# A nanobody against an Imm8 family immunity protein

The target was an Imm8 family immunity protein from Saccharibacillus, possibly a single domain of it.

Target sequence: MLKPELQSFTVAQESCGEEADDFLIQIELDIGAESMQGSETFVIDVISPTRLEKTLELNETEFGRGMLITRNYDVSRVRSSIQKRLQTCSGETWAEIASNLSKYFRWEYD

Starting nanobody: EVQLVESGGGVVQPGGSLRLSCVASRILSIINDRAWYRQTPGNQRDWLATIFSNGNTKYADSVKGRFTVSRDNAKNTVYLQMNSLRPEDTALYYCRDEDFDYWGQGTLVTVSS

The two are predicted to dock like this:
Amino acid sequence: MLKPELQSFTVAQESCGEEADDFLIQIELDIGAESMQGSETFVIDVISPTRLEKTLELNETEFGRGMLITRNYDVSRVRSSIQKRLQTCSGETWAEIASNLSKYFRWEYD
Amino acid sequence: EVQLVESGGGVVQPGGSLRLSCVASRILSIINDRAWYRQTPGNQRDWLATIFSNGNTKYADSVKGRFTVSRDNAKNTVYLQMNSLRPEDTALYYCRDEDFDYWGQGTLVTVSS
């Protein structure tokens, strides 16, 4: 079983309101497999409950794939949660790993 | 950095139709609300329509029934179908990312006989 490895973690876009608990952040992740060269890009939205509520006031509903909901804008905690999730996404091939990652993150080749 | 690029503007006669496109240059957030605005010289930008990430739409009263917004998420593209065009629809049309506050460069629509 090959394990995914996080090779880079970038805050690609950021929208913060006036309150500290009002944020929407797009994280770009370069993820490869252990012992293999290269990586592919995945994206996840990190959103606060306050921002999600404001979004739902406008559009009523939203699908949750590709979101990480968190109370505080804490990049270290977000990174840790993502790395823990990656540990559940192993596979025998990269195609299998990418398929497992796609359950939680948006893959650049989706 | 995300770029939004509008296209499809041009010159049409009153009563005509145009379809504008707005293409984004990279993968967008799941929460990705896109809107159309227009601007005449010396005036502020007027909101026209919004399409939400879930496909719901809202329209300004001035264009309701004549303009339709739609999206193709596989192409990172939003469209504005403009029917029954009038001279007062002449403007520079902008696409905006409502969540991250990005604007395109605009595409000019001229409605004249």

The site spanned target strands bearing Gln13, Leu24 and Asp45, a helix bearing Leu58 and Asn59, and loops around Glu62 and Arg106. Numbering is sequential along each chain, without an antibody scheme. All structures and binding outcomes here were computed, not measured. Each mutant carried two swaps in the binder and was compared with the reference, the best design up to then.

## CDR1 and the neighbouring loops

Ile31Met with Asn54Trp, placed in the starting design, seemed highly unfavorable to predicted binding. Ile31 had rested against target Leu24, Ile47 and Met67, while Asn54 hydrogen-bonded to target Asn59 and Thr61. The mutant had no reliable pose, but bulky tryptophan may have disrupted those bonds.

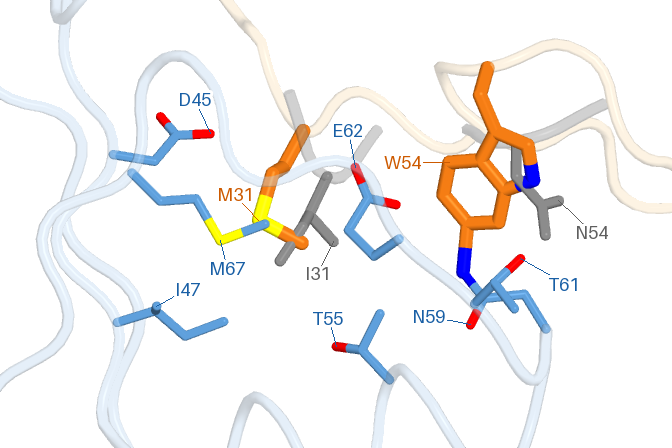
Ile31Met and Asn54Trp near target Asp45, Asn59 and Thr61, with old side chains gray, new ones orange and target residues blue. Dashes in these pictures mark polar contacts in a single prediction; the text counts only contacts that most of the models share.

Computed scoring placed Ile31Lys with Phe100Ile far below the reference. No binding mode was convincing. Lysine brought charge to a largely nonpolar patch, and isoleucine removed a ring lying across target Gln13, Glu14, Ser15 and Leu24. Either could have been costly.

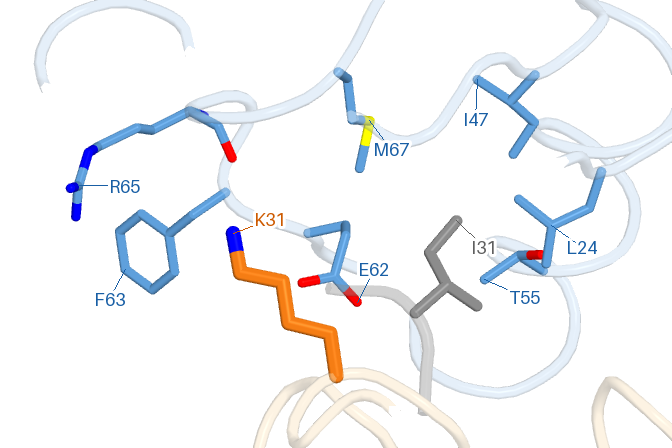
Ile31Lys, overlaid on the earlier pose, near target Leu24, Ile47 and Met67.

With Ile30Phe and Tyr102Arg introduced, predicted affinity rose, and this mutant became the reference. Phe30 gave up a backbone hydrogen bond to target Asp45 but extended its packing from target Gly66 and Arg106 to Arg65, perhaps because a broad ring suited that surface. Arg102 kept the hydrogen bond to target Gln13. Neither swap could be credited alone.

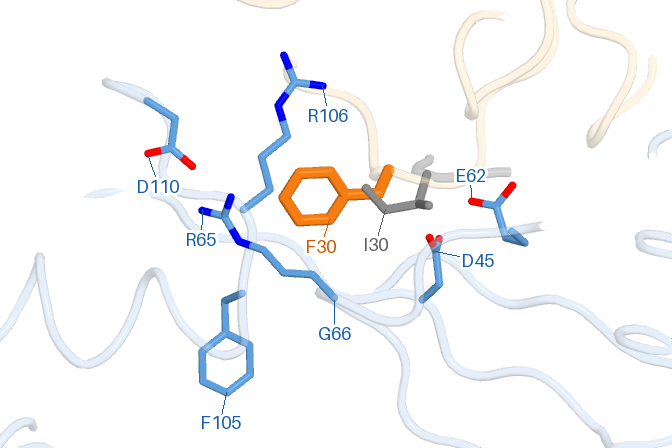
Ile30Phe beside target Arg65, Gly66 and Arg106.

## The target helix and the Arg106 loop

As far as predicted binding went, Phe52Tyr with Asp99Phe was detrimental. Tyr52 touched target Leu58 as well as Asn59. Phe99 kept the contacts with target Ser15 and Leu24 and added Thr55. These gains did not explain the decline.

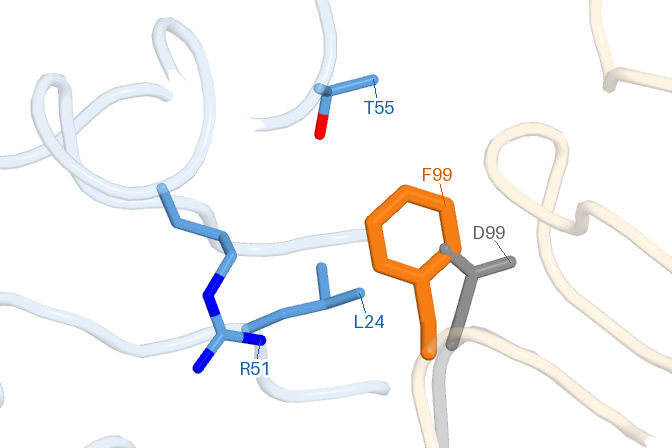
Asp99Phe near target Leu24, Arg51 and Thr55.

Leu28Phe with Arg102Tyr appeared strongly unfavorable to modelled binding. The placement became uncertain. Leu28 had bonded to target Arg106 through its backbone, which a ring might have displaced. Tyrosine at 102 had been accommodated in the starting design, making Phe28 the likelier suspect.

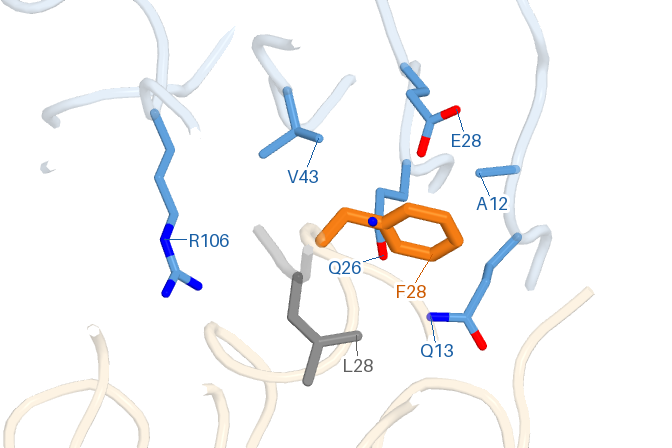
Leu28Phe, overlaid on the earlier pose, near target Gln26 and Arg106.

Leu28Phe with Asn54Gly scored far below the reference in the predictions. Again no dependable pose emerged. Besides repeating the ring at 28, this mutant removed the amide that had bonded to target Thr61 and lain against Phe63.

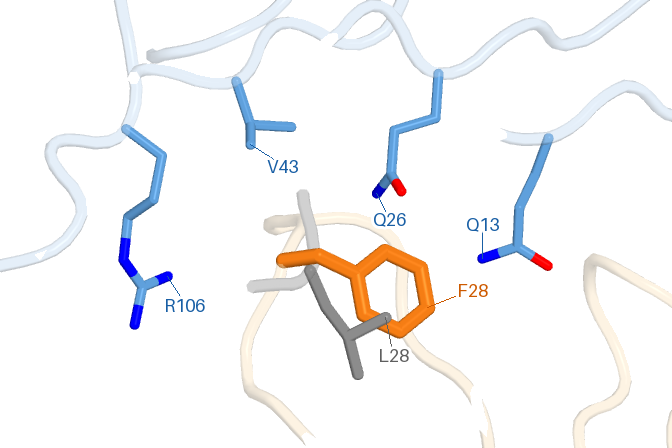
Leu28Phe near target Gln13, Gln26 and Arg106.

## Around target Leu24 and Asp45

With Ile31Met and Asp99Leu introduced, computed affinity rose, and both swaps were carried forward. Met31 kept its contacts with target Asp45 and Met67 and exchanged Leu24 for Ile47. Leu99 preserved the backbone bond to target Ser15 and the packing against Leu24. Removing a carboxylate beside that nonpolar residue, on an acidic target, plausibly helped. The tolerance of Met31 also implicated Trp54 in the first mutant.

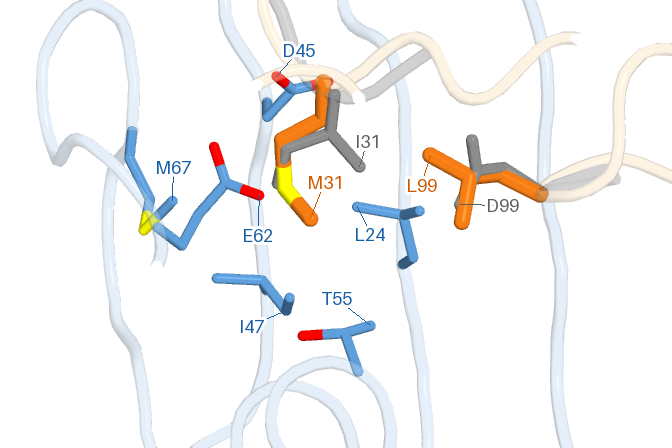
Ile31Met and Asp99Leu near target Leu24, Asp45, Ile47 and Met67.

For predicted binding, Ser29Gln with Phe100Thr was severely detrimental. The model could not place the mutant with confidence. Glutamine may have been too long to replace serine's hydrogen bond to target Asp45, and threonine too small to cover the strands beneath Phe100.

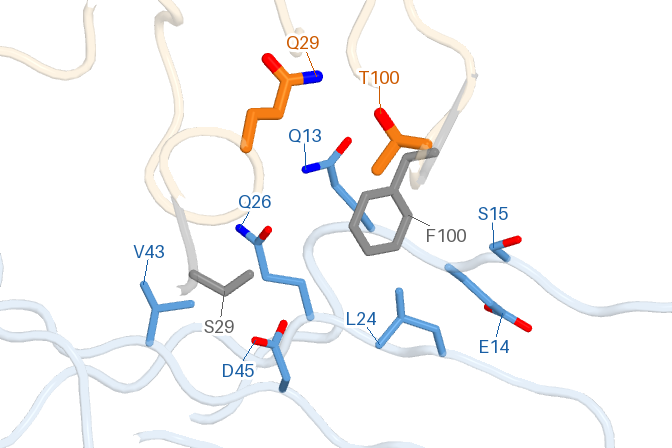
Ser29Gln and Phe100Thr, overlaid on the earlier pose, near target Gln13, Leu24 and Asp45.

Leu28Met with Phe100Arg looked highly unfavorable to computed binding. No trustworthy complex formed. Methionine retained bulk beside the backbone bond to target Arg106, while arginine replaced the ring on target Leu24 with a flexible, charged chain.

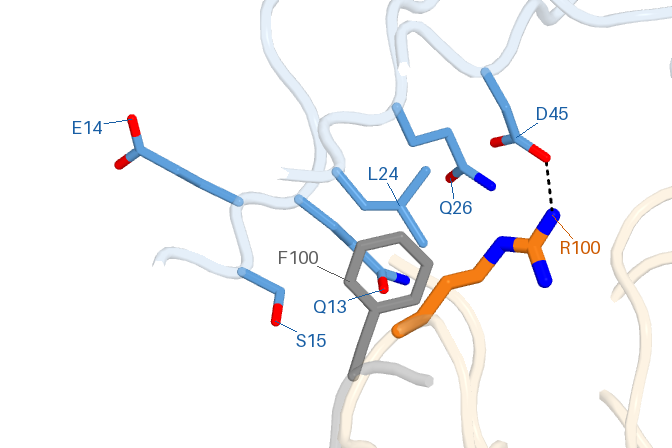
Phe100Arg near target Gln13, Glu14, Ser15 and Leu24.

Predicted scoring put Phe30Tyr with Met31Val well beneath the reference, by a large margin. The pose was unresolved. The added hydroxyl may have fitted poorly by target Gly66 and Arg106, or short, branched valine may have underfilled the space by target Ile47 and Met67.

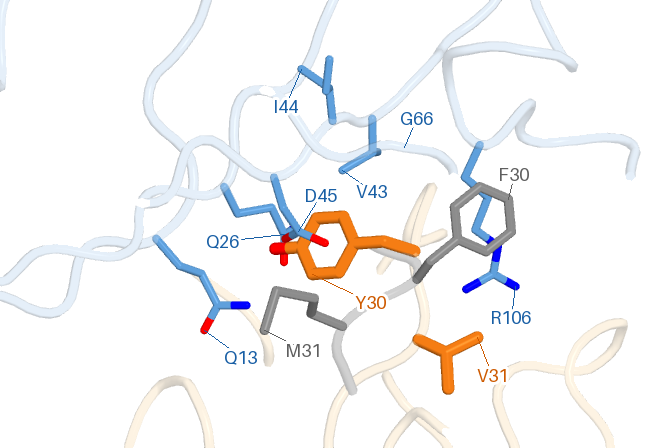
Phe30Tyr and Met31Val, overlaid on the earlier pose, near target Asp45, Gly66 and Arg106.

## The CDR2 edge and the target strands

With Met31Ile and Phe52Leu introduced, predicted affinity fell sharply. Ile31 lost target Asp45 and Ile47 while gaining Thr55 and Glu62, and Leu52 only grazed the target helix. Binder Leu28 and Asn54 also lost backbone-mediated bonds. Since earlier references had carried Ile31, losing the ring at 52 was the more plausible cause.

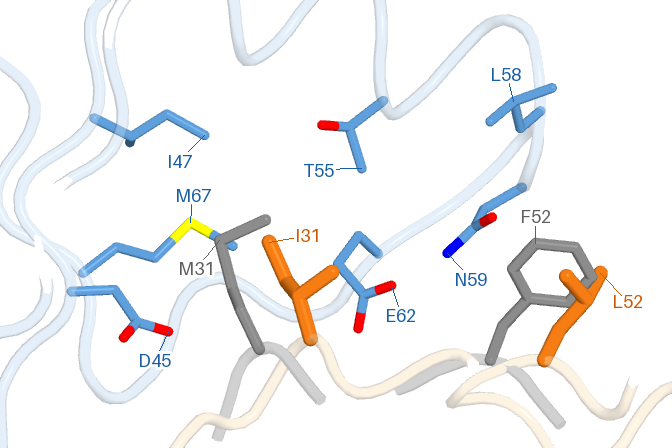
Met31Ile and Phe52Leu near target Asp45, Leu58, Asn59 and Met67.

As far as modelled binding went, Arg26Tyr with Asn54His was very detrimental. Tyr26 forfeited the salt bridge to target Glu28, and His54 merely brushed the loop around target Thr61, where asparagine had hydrogen-bonded. Binder Ser53 also lost its bond to target Glu62. Neither ring appeared to replace the original polar pairing.

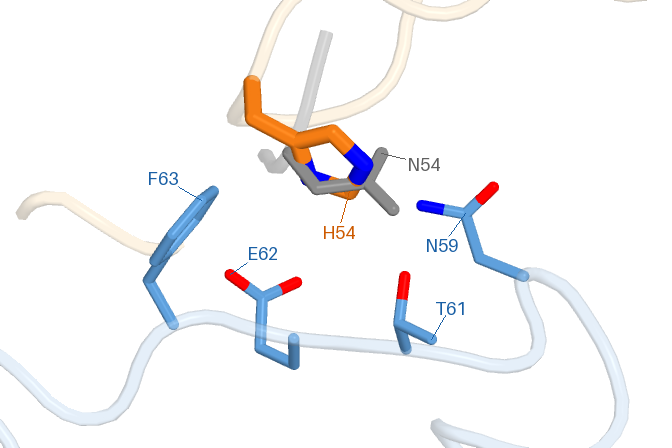
Asn54His beside target Asn59, Thr61, Glu62 and Phe63.

Ile27Met with Phe100Arg seemed strongly unfavorable to predicted binding. The nanobody shifted position. Met27 found no lasting partner, whereas isoleucine had nestled against target Val43, Arg106 and Glu108. Arg100 left the strands and scarcely reached target Glu108, and binder Leu99 and Arg102 lost their contacts, suggesting that CDR3 had lost an anchor.

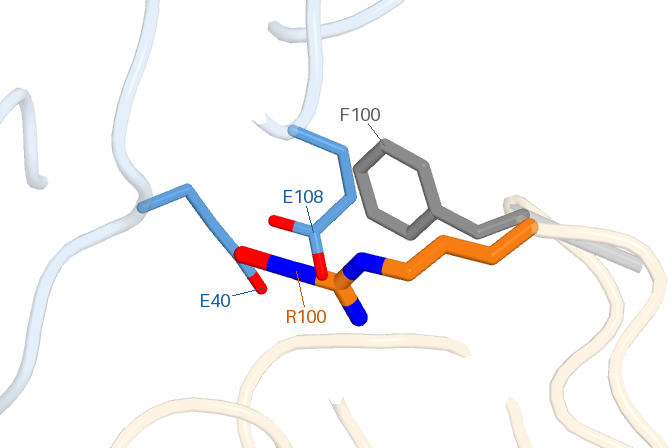
Phe100Arg near target Glu40 and Glu108, with the old binder overlaid on the new pose.

Computed scoring placed Asn54Thr with Arg102His below the reference. His102 still bonded to target Gln13. Thr54 held target Asn59 but lost Thr61, and binder Asp33 sat near the like-charged target Glu62. This decline was milder than with other swaps at 54, perhaps because a small polar side chain preserved some bonding.

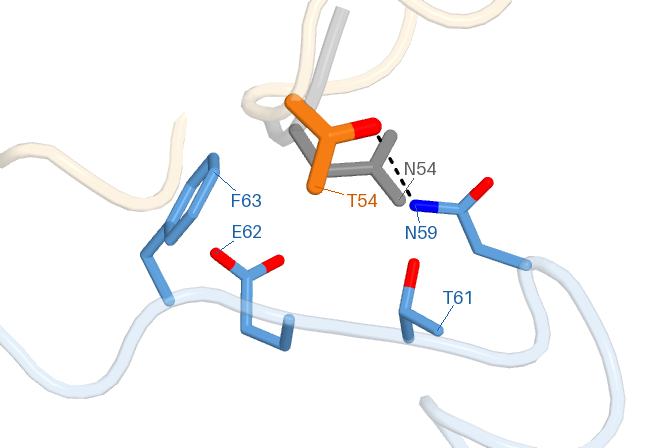
Asn54Thr beside target Asn59, Thr61, Glu62 and Phe63.

## CDR1 and the target loops

With Phe30Leu and Arg102Gln introduced, expected affinity dropped steeply. Gln102 maintained the bond to target Gln13, though without a positive charge. Leu30 gained a backbone bond to target Asp45 but released Arg65 and Gly66, and binder Met31 lost its hold on target Asp45. Reduced coverage at 30 may have contributed.

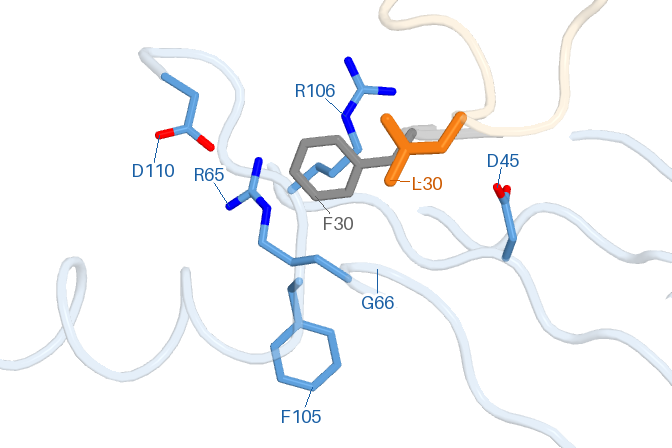
Phe30Leu near target Arg65, Gly66 and Arg106.

For predicted binding, Leu28Gly with Asp33Phe was beneficial, and both swaps were kept. Gly28 retained the backbone bond to target Arg106, so that bond needed no side chain. Asp33 had lacked a stable partner, whereas Phe33 lay against target Thr55, Leu58 and Asn59. Binder Ser29 gained a backbone bond to target Arg106 and Phe30 reached target Phe105, although Met31 lost target Asp45. Added helix packing, charge removal and a freer loop could each have helped.

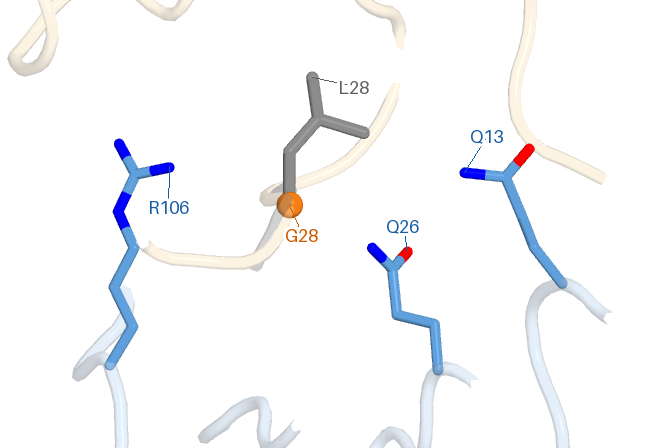
Leu28Gly near target Gln13, Gln26 and Arg106.

## The whole interface

That mutant was the best overall, combining Leu28Gly, Ile30Phe, Ile31Met, Asp33Phe, Asp99Leu and Tyr102Arg. It was predicted to bind far better than the start, with a confidently modelled interface.

Final nanobody: EVQLVESGGGVVQPGGSLRLSCVASRIGSFMNFRAWYRQTPGNQRDWLATIFSNGNTKYADSVKGRFTVSRDNAKNTVYLQMNSLRPEDTALYYCRDELFDRWGQGTLVTVSS

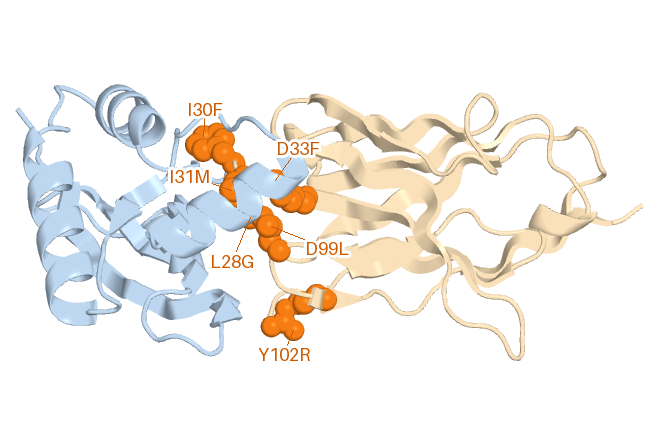
The final complex, with the target pale blue, the binder pale orange and side chains differing from the start as orange spheres.

Because swaps came in pairs, single-position preferences remained inferences. The predictions favored phenylalanine at binder position 100 over the target strands, at 30 against the Arg65 and Arg106 loops, and at 33 and 52 along the helix. Nonpolar Ile27, Met31 and Leu99 completed the packing, with glycine at 28. The favored polar pairs, binder first, were Arg26 with Glu28, Ser29 with Asp45, Ser53 with Glu62, Asn54 with Asn59 and Thr61, and Arg102 with Gln13.

The predictions argued against replacing Phe100 or Asn54, putting phenylalanine or methionine at 28, and shrinking the rings at 30 or 52. They leaned away from acidic residues at 33 and 99. Rings were not favored everywhere, as mutants with Tyr30, Tyr52 or Phe99 all had weaker predicted binding.